# Tuning an antibody against bacterial dihydrofolate reductase

The starting design is an antibody Fv that spans two helices and neighbouring loops of bacterial dihydrofolate reductase. Every structure and binding outcome here is computed, not measured.

Target: MKISLVVAMADNRVIGKDNKMPWHLPDELQYFKKITLGKPIVMGRRTFESIGRPLPGRKNIVLSRRTDRSENQDSQVVWVSGVQQAIAAAGPVEELMIIGGGKIYEKFLPLADRLYVTKIELNVEGDTYFPDYHQVADWQEIERQNFAADERNSHNFSTLIFDRVS

Starting design: VH: QVQLQQSGDDLVKPGASVKLSCKASGYTSTDYFMDWIKQRPGQGLEWIGRIVSYSGNTYYNEIFKGKATLTVDISSSTAYIQLSSLSSEDSAVYFCARYNTEGENDVYWGQGTSVTVSS VL: DIQMTQSPASLSASVGETVTITCRTSGDVLEVLAWYQQKQGKSPQLLVYNADNLADGVPSRFSGSGSVTQYTLKISSLQPEDFGNYYCQHQFGQPFTFGGGTKVEIK

Predicted complex (target, then binder):
């Protein structure tokens, strides 16, 4: 099973402010949907609360210290207390997608096989940052696509895929 | 069956504060989102914010930061909104809406509380 | 923040007609979009969630569709109880904003 991190960040590695993304880029969100749909996703409690509802078409795994959550038999959301439980909850799948936030990225980055990174040409203040992934492992860029700003997307951005070498 | 009973309508003076309540009954889960929604007379719905029952975390529409304060009392199954520095623009019906954190079609609305700010 | 543009603002229709209401979003909401009905003096009631799923107890003459930034609520064969106000709301990423509403009136 491949463990992959999915992140969009500004030039200064900002990924959030006040439990929001500080940008809105429809084509970036279409990319996010494309790479995550049909795959299990892992997120922290604050990210789940901020997103608002379980994302359709994906197994939603929420990492939280609360593990026994109610008799409700609706299985759209799976609550787990740790990294190993999140991996087990994913089941027999080819890829597990880690969608944040910052503390969740820190927990999974040492185990990550792939990074899906969107870099947005924007310098903005934030309170949540993506970890310095070069300090954790060696990464090889295997794909890059560049997108220019247009009427729908207010900033230039690039999508990159990195595979772990070491 | 879940029922949300909101506090009674209020007539208040400009500059005052008011605290509205929304009490749940007939529900055993302690895990929910409680949203608050404003509707001025003859107008549409405005999302004010959300409080998460199990964490107490709050999320506000930017236009209501400083105006609205959301709290929850888990032991009484009651959520609260406090509106401060009231003006005529705050005269509205305020709804609470309770979402199951895990279900997609579980939402329950209170009956609404009318707040009228006198001139 | 996601801006929600709902059209038309009002429409008039007769019992038995089919009407369509459109909601456009300023960004992709990943199909996490709800439709509500609100009758005069009442609380909103959920009709559709996740763009195309009918809520429990809602008549099959209601249907939702759409993706990305354009969503539609269709009411087939209008009944007298269907006259009222309709709102879309996105539920992906706070703030969870509502559309401006559509008033459906009897012709």
């Amino acid at each position: 099973m491949k463990i992959s991190l999915v992140v969009a960040m500004a030039d200064n590695r900002v990924i959030g402010k006040d439990n929001k993304m500080p940008w809105h880029l429809p084509d970036e969100l279409q990319y996010f949907k494309k790479i995550t749909l049909g795959k299990p996703i892992v997120m922290g409690r604050r990210t789940f609360e901020s997103i608002g509802r379980p994302l359709p078409g994906r197994k939603n795994i929420v990492l939280s210290r609360r593990t026994d959550r109610s008799e409700n038999q609706d299985s759209q959301v799976v609550w787990v207390s740790g990294v190993q439980q999140a991996i087990a909850a994913a089941g027999p799948v080819e890829e597990l997608m880690i969608i944040g936030g910052g503390k969740i990225y820190e927990k999974f980055l040492p185990l990550a096989d792939r990074l899906y990174v969107t870099k947005i040409e924007l310098n903005v203040e934030g309170d949540t940052y993506f970890p310095d992934y070069h300090q954790v492992a060696d990464w090889q860029e295997i794909e890059r696509q560049n997108f220019a700003a247009d009427e729908r997307n207010s900033h230039n951005f690039s999508t990159l895929i990195f595979d772990r070498v070491s | 069956q879940v029922q949300l009973q909101q506090s009674g309508d209020d007539l208040v003076k400009p500059g005052a504060s008011v605290k509205l309540s929304c009490k749940a009954s007939g529900y055993t889960s302690t895990d929910y989102f409680m949203d608050w929604i404003k509707q001025r007379p003859g107008q549409g719905l405005e999302w004010i914010g959300r409080i998460v029952s199990y964490s107490g975390n709050t999320y506000y529409n930017e236009i209501f930061k400083g105006k609205a304060t959301l709290t929850v009392d888990i032991s009484s199954s009651t959520a609260y909104i406090q509106l401060s520095s009231l003006s005529s623009e705050d005269s509205a019906v305020y709804f609470c809406a309770r979402y199951n954190t895990e279900g997609e079609n579980d939402v329950y609305w209170g009956q609404g509380t009318s707040v009228t700010v006198s001139s | 923040d996601i801006q929600m543009t709902q059209s038309p603002a009002s429409l008039s229709a007769s019992v038995g007609e089919t009407v369509t209401i459109t909601c456009r979003t300023s960004g992709d909401v990943l199909e996490v979009l709800a439709w509500y009905q609100q009758k005069q003096g009442k609380s909103p009631q959920l009709l559709v969630y996740n763009a195309d799923n009918l809520a429990d107890g809602v008549p099959s003459r209601f249907s939702g569709s759409g993706s990305v930034t354009q969503y539609t609520l269709k009411i087939s064969s209008l009944q007298p109880e269907d006259f009222g106000n309709y709102y879309c709301q996105h539920q992906f990423g706070q703030p969870f904003t509502f559309g401006g509403g559509t008033k459906v009136e009897i012709k």

Numbering runs sequentially along each chain rather than by an antibody scheme, and residues given without a chain belong to the target.

Heavy-chain CDR-H2 surrounds target E49 with hydrogen bonds, while heavy-chain D31 and E102 reach target arginines. Light-chain CDR-L1 lies against L29, F32 and K33, and CDR-L3 against I51 and L55. Both chains meet R53. This design is the current lead as we begin.

## Heavy-chain Y54F/N100I

How does predicted binding shift, if at all, with Y54F/N100I? It hardly shifts, so the current lead stays.

Without its hydroxyl, heavy-chain F54 gives up the hydrogen bond to E49 and packs against R45 and W79. In CDR-H3, heavy-chain I100 loses a backbone hydrogen bond to R53. Other CDR-H2 residues still hold E49, which may cushion the change.

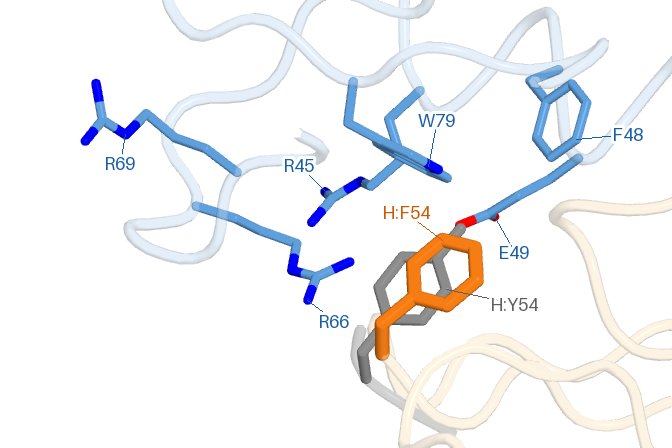
Heavy-chain Y54F near target R45, E49 and W79, with the old side chain gray, the new one orange and target residues blue. These views use one predicted model apiece and draw its polar contacts as dashes; the text goes by what most predictions agree on, which may be fewer bonds.

## Heavy-chain Y54R and light-chain F96Y

Does this pair compromise binding? No, it is predicted to stay intact, and the lead is unchanged.

Heavy-chain R54 leaves E49 but forms a salt bridge with D68, a plausible compensation. Light-chain Y96, in CDR-L3, keeps its contact with G52 and loses I51.

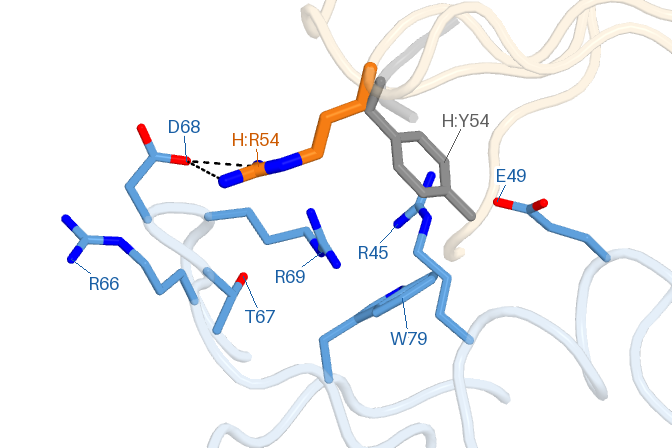
Heavy-chain Y54R near target R45, E49 and D68.

## Heavy-chain T30Y and light-chain F96Y

Are these substitutions bad news for binding? They are predicted to be neither good nor bad, and are not kept.

Heavy-chain T30 in CDR-H1 only grazes R66, and tyrosine finds no lasting partner there. Light-chain Y96 trades packing on I51 for a hydrogen bond to the E49 backbone, apparently an even exchange.

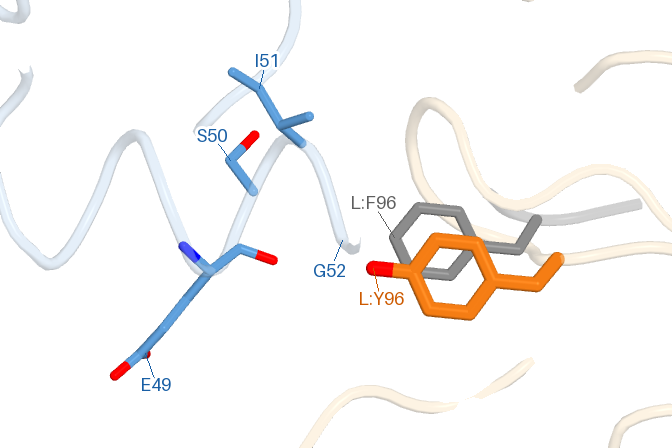
Light-chain F96Y near target E49, I51 and G52.

## Heavy-chain D31E and light-chain G93E

Is this variant likely to gain or lose affinity? It is predicted to lose affinity and is set aside.

Heavy-chain D31 in CDR-H1 bridges R66 and R69. The longer glutamate keeps only R66 and approaches the like-charged D68. In CDR-L3, light-chain E93 loses glycine's backbone hydrogen bond with I51, perhaps because a side chain fits poorly there. Either substitution could be responsible.

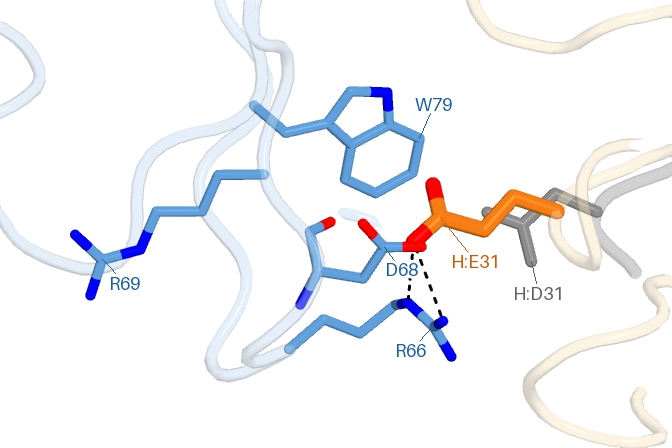
Heavy-chain D31E near target R66, D68 and R69.

## Heavy-chain D31T/Y54W

Which way does D31T/Y54W move predicted binding? It stays about level, and the lead stands.

Heavy-chain T31 gives up its salt bridges and rests against W79. Heavy-chain W54 spreads across R45, F48, E49 and W79 while still hydrogen bonding to E49. The broader ring may offset the lost charge pairing.

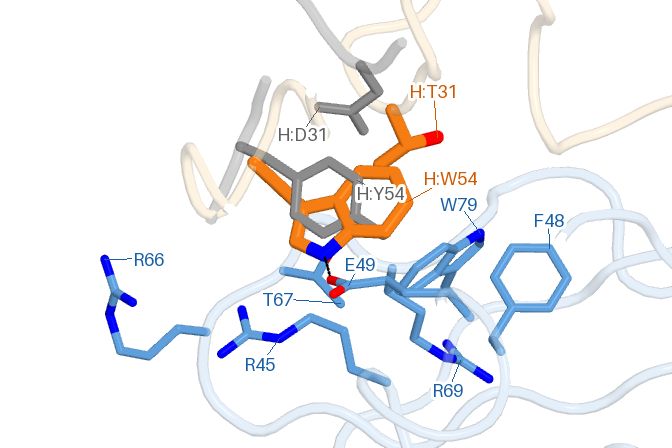
Heavy-chain D31T/Y54W near target R45, F48, E49 and W79.

## Heavy-chain D31Y and light-chain F92R

Does this combination compromise binding? Yes, predicted binding suffers severely, and the variant is dropped.

No reliable bound arrangement emerges, so only the old contacts can guide us. Tyrosine removes the heavy-chain charge facing R66 and R69, while arginine puts a charge where light-chain F92 meets the hydrophobic L29, I51 and L55. The latter looks costly, but is not tested alone.

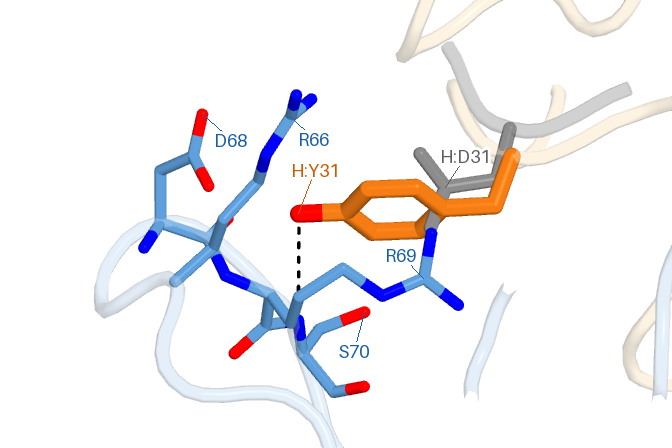
Heavy-chain D31Y near target R66, D68 and R69.

## Heavy-chain F33W/S55D

Is F33W/S55D bad news for binding? The prediction is neutral, and the current lead remains.

Heavy-chain W33 in CDR-H1 keeps F48 and E49 and also reaches G52. Heavy-chain D55 exchanges a hydrogen bond to E49 for a salt bridge with R45, but sits near E49's negative charge. Attraction and repulsion may roughly cancel.

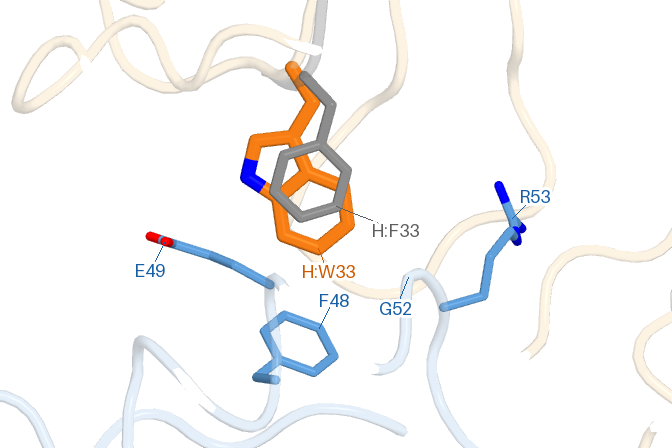
Heavy-chain F33W near target F48, E49 and G52.

## Heavy-chain Y99H and light-chain D28W

Should we expect affinity to rise or fall here? Probably neither: predicted affinity holds, and neither substitution is adopted.

In CDR-H3, heavy-chain H99 hydrogen bonds to R53, which tyrosine only brushes. In CDR-L1, light-chain W28 packs against L29 and Q30 but loses aspartate's salt bridge with K33. New contacts seem merely to replace old ones.

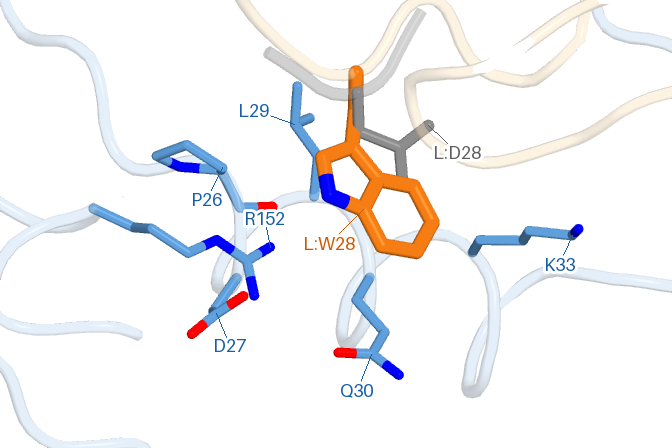
Light-chain D28W near target L29, Q30 and K33.

## Heavy-chain E104N and light-chain V32L

How does predicted binding shift with this pair? It shifts upward, and the variant becomes the current lead.

Heavy-chain N104 in CDR-H3 leaves Q76 and lies loosely beside R53 and D74, while nearby heavy-chain E102 gains hydrogen bonds to S75 and the Q76 backbone. Light-chain L32 in CDR-L1 packs against R53 and P56 as valine does, perhaps more snugly. Either substitution could supply the gain, and both carry forward.

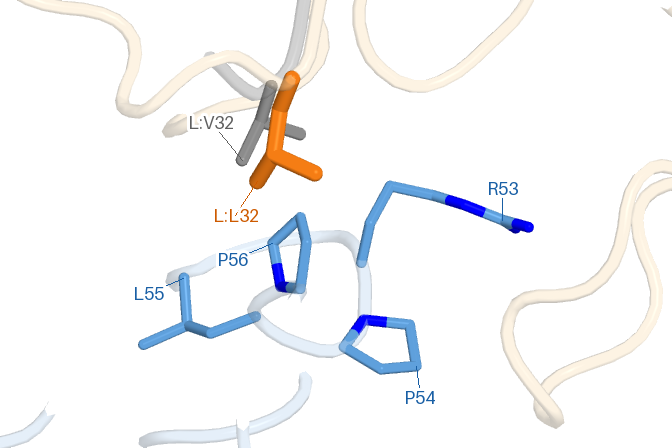
Light-chain V32L near target R53 and P56.

## Heavy-chain Y59H and light-chain F92W

Do these substitutions compromise binding? No, it is predicted to remain intact, and the lead does not change.

Heavy-chain H59 in CDR-H2 loses tyrosine's hydrogen bond and packing with E49. Light-chain W92 still covers L29, I51 and L55, suggesting that this hydrophobic patch accepts a larger aromatic ring.

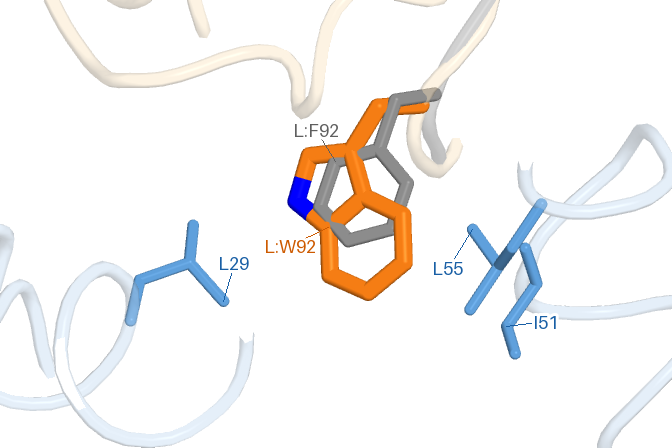
Light-chain F92W near target L29, I51 and L55.

## Light-chain D28N/L30I

Is D28N/L30I bad news for binding? It is predicted to make little difference and is not retained.

Light-chain N28 keeps the lead's contacts with L29 and Q30 and adds a hydrogen bond to the P26 backbone. Light-chain I30 moves from F32 and K33 to L29. CDR-L1 appears to have several comparable ways to meet this helix.

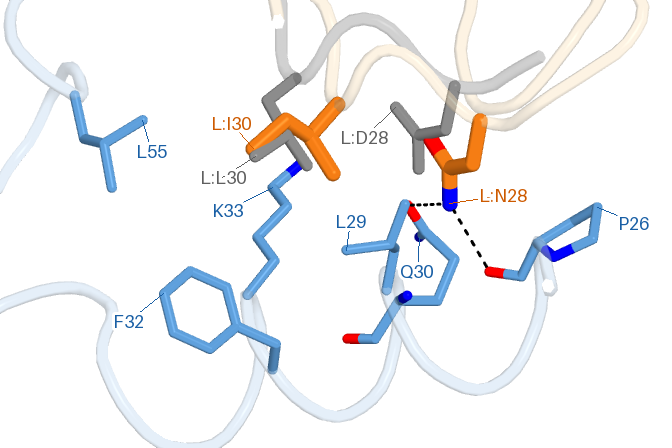
Light-chain D28N/L30I near target P26, L29, Q30, F32 and K33.

## Heavy-chain N100I and light-chain L32F

Is affinity likely to grow or shrink with this variant? It is predicted to shrink sharply, so the lead stays.

Heavy-chain I100 loses the backbone hydrogen bond to R53. Light-chain F32 keeps R53 and P56 and adds L55, yet hydrogen bonds from the heavy chain to G52 and Q76 disappear. N100I was tolerated alongside Y54F, so the ring may be unsettling the fit, although nothing isolates it.

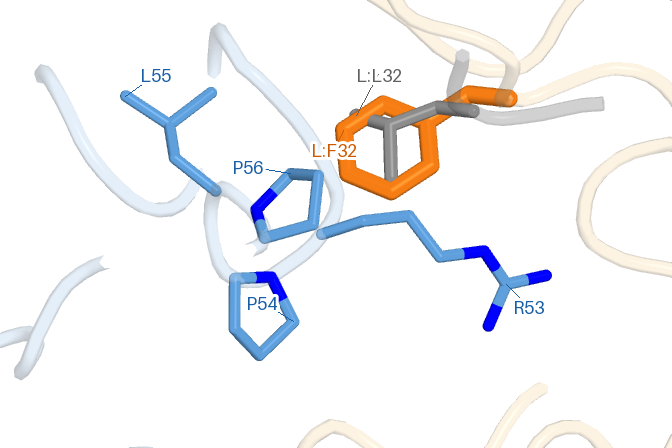
Light-chain L32F near target R53, L55 and P56.

## Heavy-chain D31S and light-chain E31L

What happens to predicted binding with this pair? It shifts downward, and the variant is left behind.

Heavy-chain S31 loses the salt bridges to R66 and R69. Light-chain L31 in CDR-L1 loses its bridge to K33 and only skims P56. Removing acids from both basic patches may explain the decline, though heavy-chain D31 was replaceable when Y54W accompanied it.

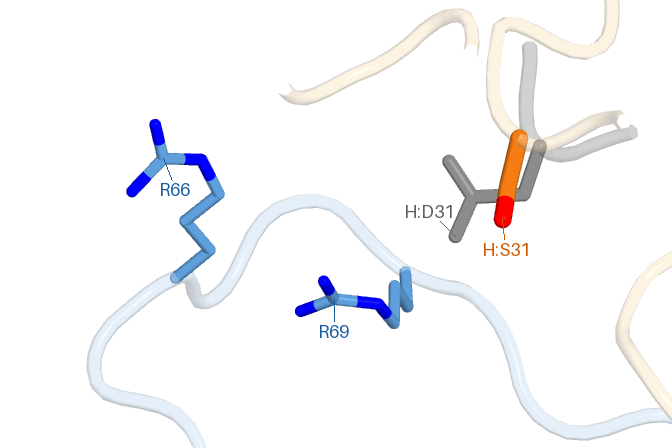
Heavy-chain D31S near target R66 and R69.

## Heavy-chain G103D and light-chain L30R

Is binding compromised by these substitutions? Yes, drastically in the prediction, and neither is kept.

The variant has no dependable modelled pose. In the lead, heavy-chain G103 lies close to R53, P54 and Q76, where a carboxylate might fit badly. Light-chain L30 packs against F32 and K33, where arginine could face charge repulsion. Both explanations are conjecture.

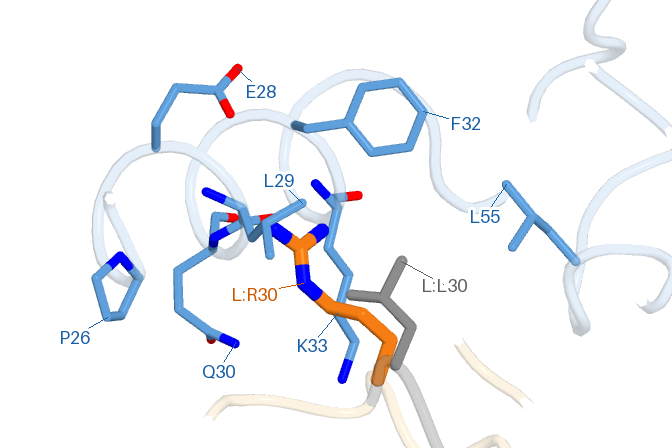
Light-chain L30R, laid onto the earlier design's pose, near target L29, F32 and K33.

## Heavy-chain N104D and light-chain L32W

Is this pair bad news for binding? Yes, the predicted loss is large, and the current lead stands.

The model settles on no convincing complex. Heavy-chain D104 restores a negative charge near D74, and light-chain W32 brings a bulky ring to leucine's place against R53 and P56. The L32F variant also fared badly, which hints at crowding.

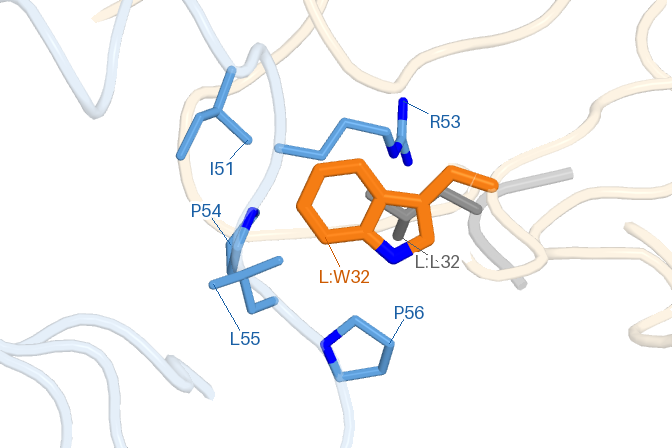
Light-chain L32W near target R53, L55 and P56.

## Heavy-chain E102N/G103T

Is E102N/G103T likely to gain or lose affinity? It is predicted to gain, and becomes the current lead.

Heavy-chain N102 surrenders the salt bridge with R69 but keeps the backbone bond to Q76, packs against S75 and V77, and hydrogen bonds to W79. Heavy-chain T103 makes a backbone hydrogen bond to R53. Compact, neutral polar residues may seat CDR-H3 better, though their contributions cannot be separated.

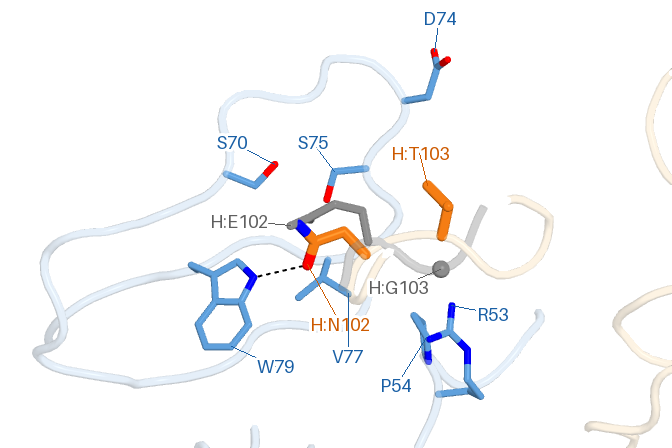
Heavy-chain E102N/G103T near target R53, S75, V77 and W79.

## Heavy-chain N104D and light-chain D28Q

Does predicted binding shift with this pair? Not appreciably, so the lead is retained.

In the lead, heavy-chain N104 now hydrogen bonds to R53 and the P54 backbone, whereas aspartate rests against Q76 instead. The contacts do not explain why this costs so little. Light-chain Q28 preserves the contacts with L29 and Q30. Tolerance of N104D here points toward L32W as the earlier problem, although CDR-H3 has since changed.

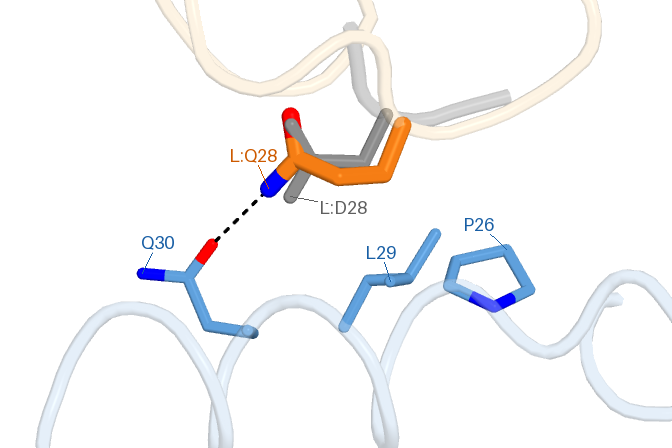
Light-chain D28Q near target P26, L29 and Q30.

## The overall best design

The best design combines heavy-chain E102N/G103T/E104N with light-chain V32L. It is predicted to bind far better than the start, with a confidently modelled interface.

Final design: VH: QVQLQQSGDDLVKPGASVKLSCKASGYTSTDYFMDWIKQRPGQGLEWIGRIVSYSGNTYYNEIFKGKATLTVDISSSTAYIQLSSLSSEDSAVYFCARYNTNTNNDVYWGQGTSVTVSS VL: DIQMTQSPASLSASVGETVTITCRTSGDVLELLAWYQQKQGKSPQLLVYNADNLADGVPSRFSGSGSVTQYTLKISSLQPEDFGNYYCQHQFGQPFTFGGGTKVEIK

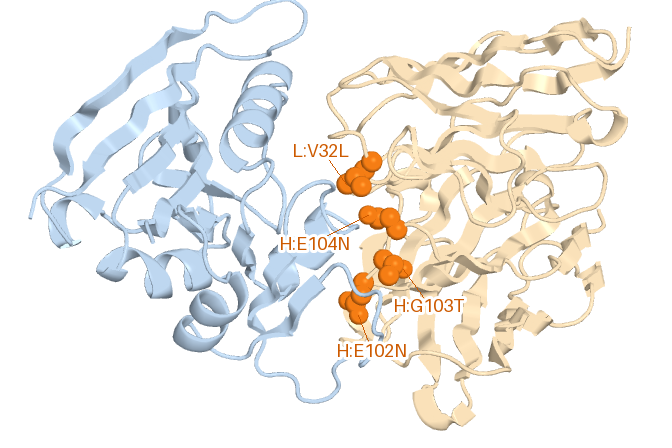
The final complex, with the target pale blue, the binder pale orange and side chains that differ from the start as orange spheres.

## What this target wants

The predictions favor compact, neutral polar residues at heavy-chain 102 to 104, hydrogen bonding to R53, P54, Q76 and W79. They also favor hydrogen-bonding side chains in CDR-H2 around E49, although individual ones, including heavy-chain Y54, are replaceable.

On the light chain, they favor leucine at 32 against R53 and P56, an aromatic at 92 over L29, I51 and L55, and an aliphatic residue at 30. Light-chain G93, bonded to the I51 backbone, and light-chain E31, paired with K33, are sensible to keep, while light-chain 28 is permissive.

The main things to avoid are aromatic rings at light-chain 32, arginine at light-chain 30 or 92, aspartate at heavy-chain 103, and uncompensated loss of the acids facing basic patches. Each warning rests on paired substitutions, so the blame remains an inference.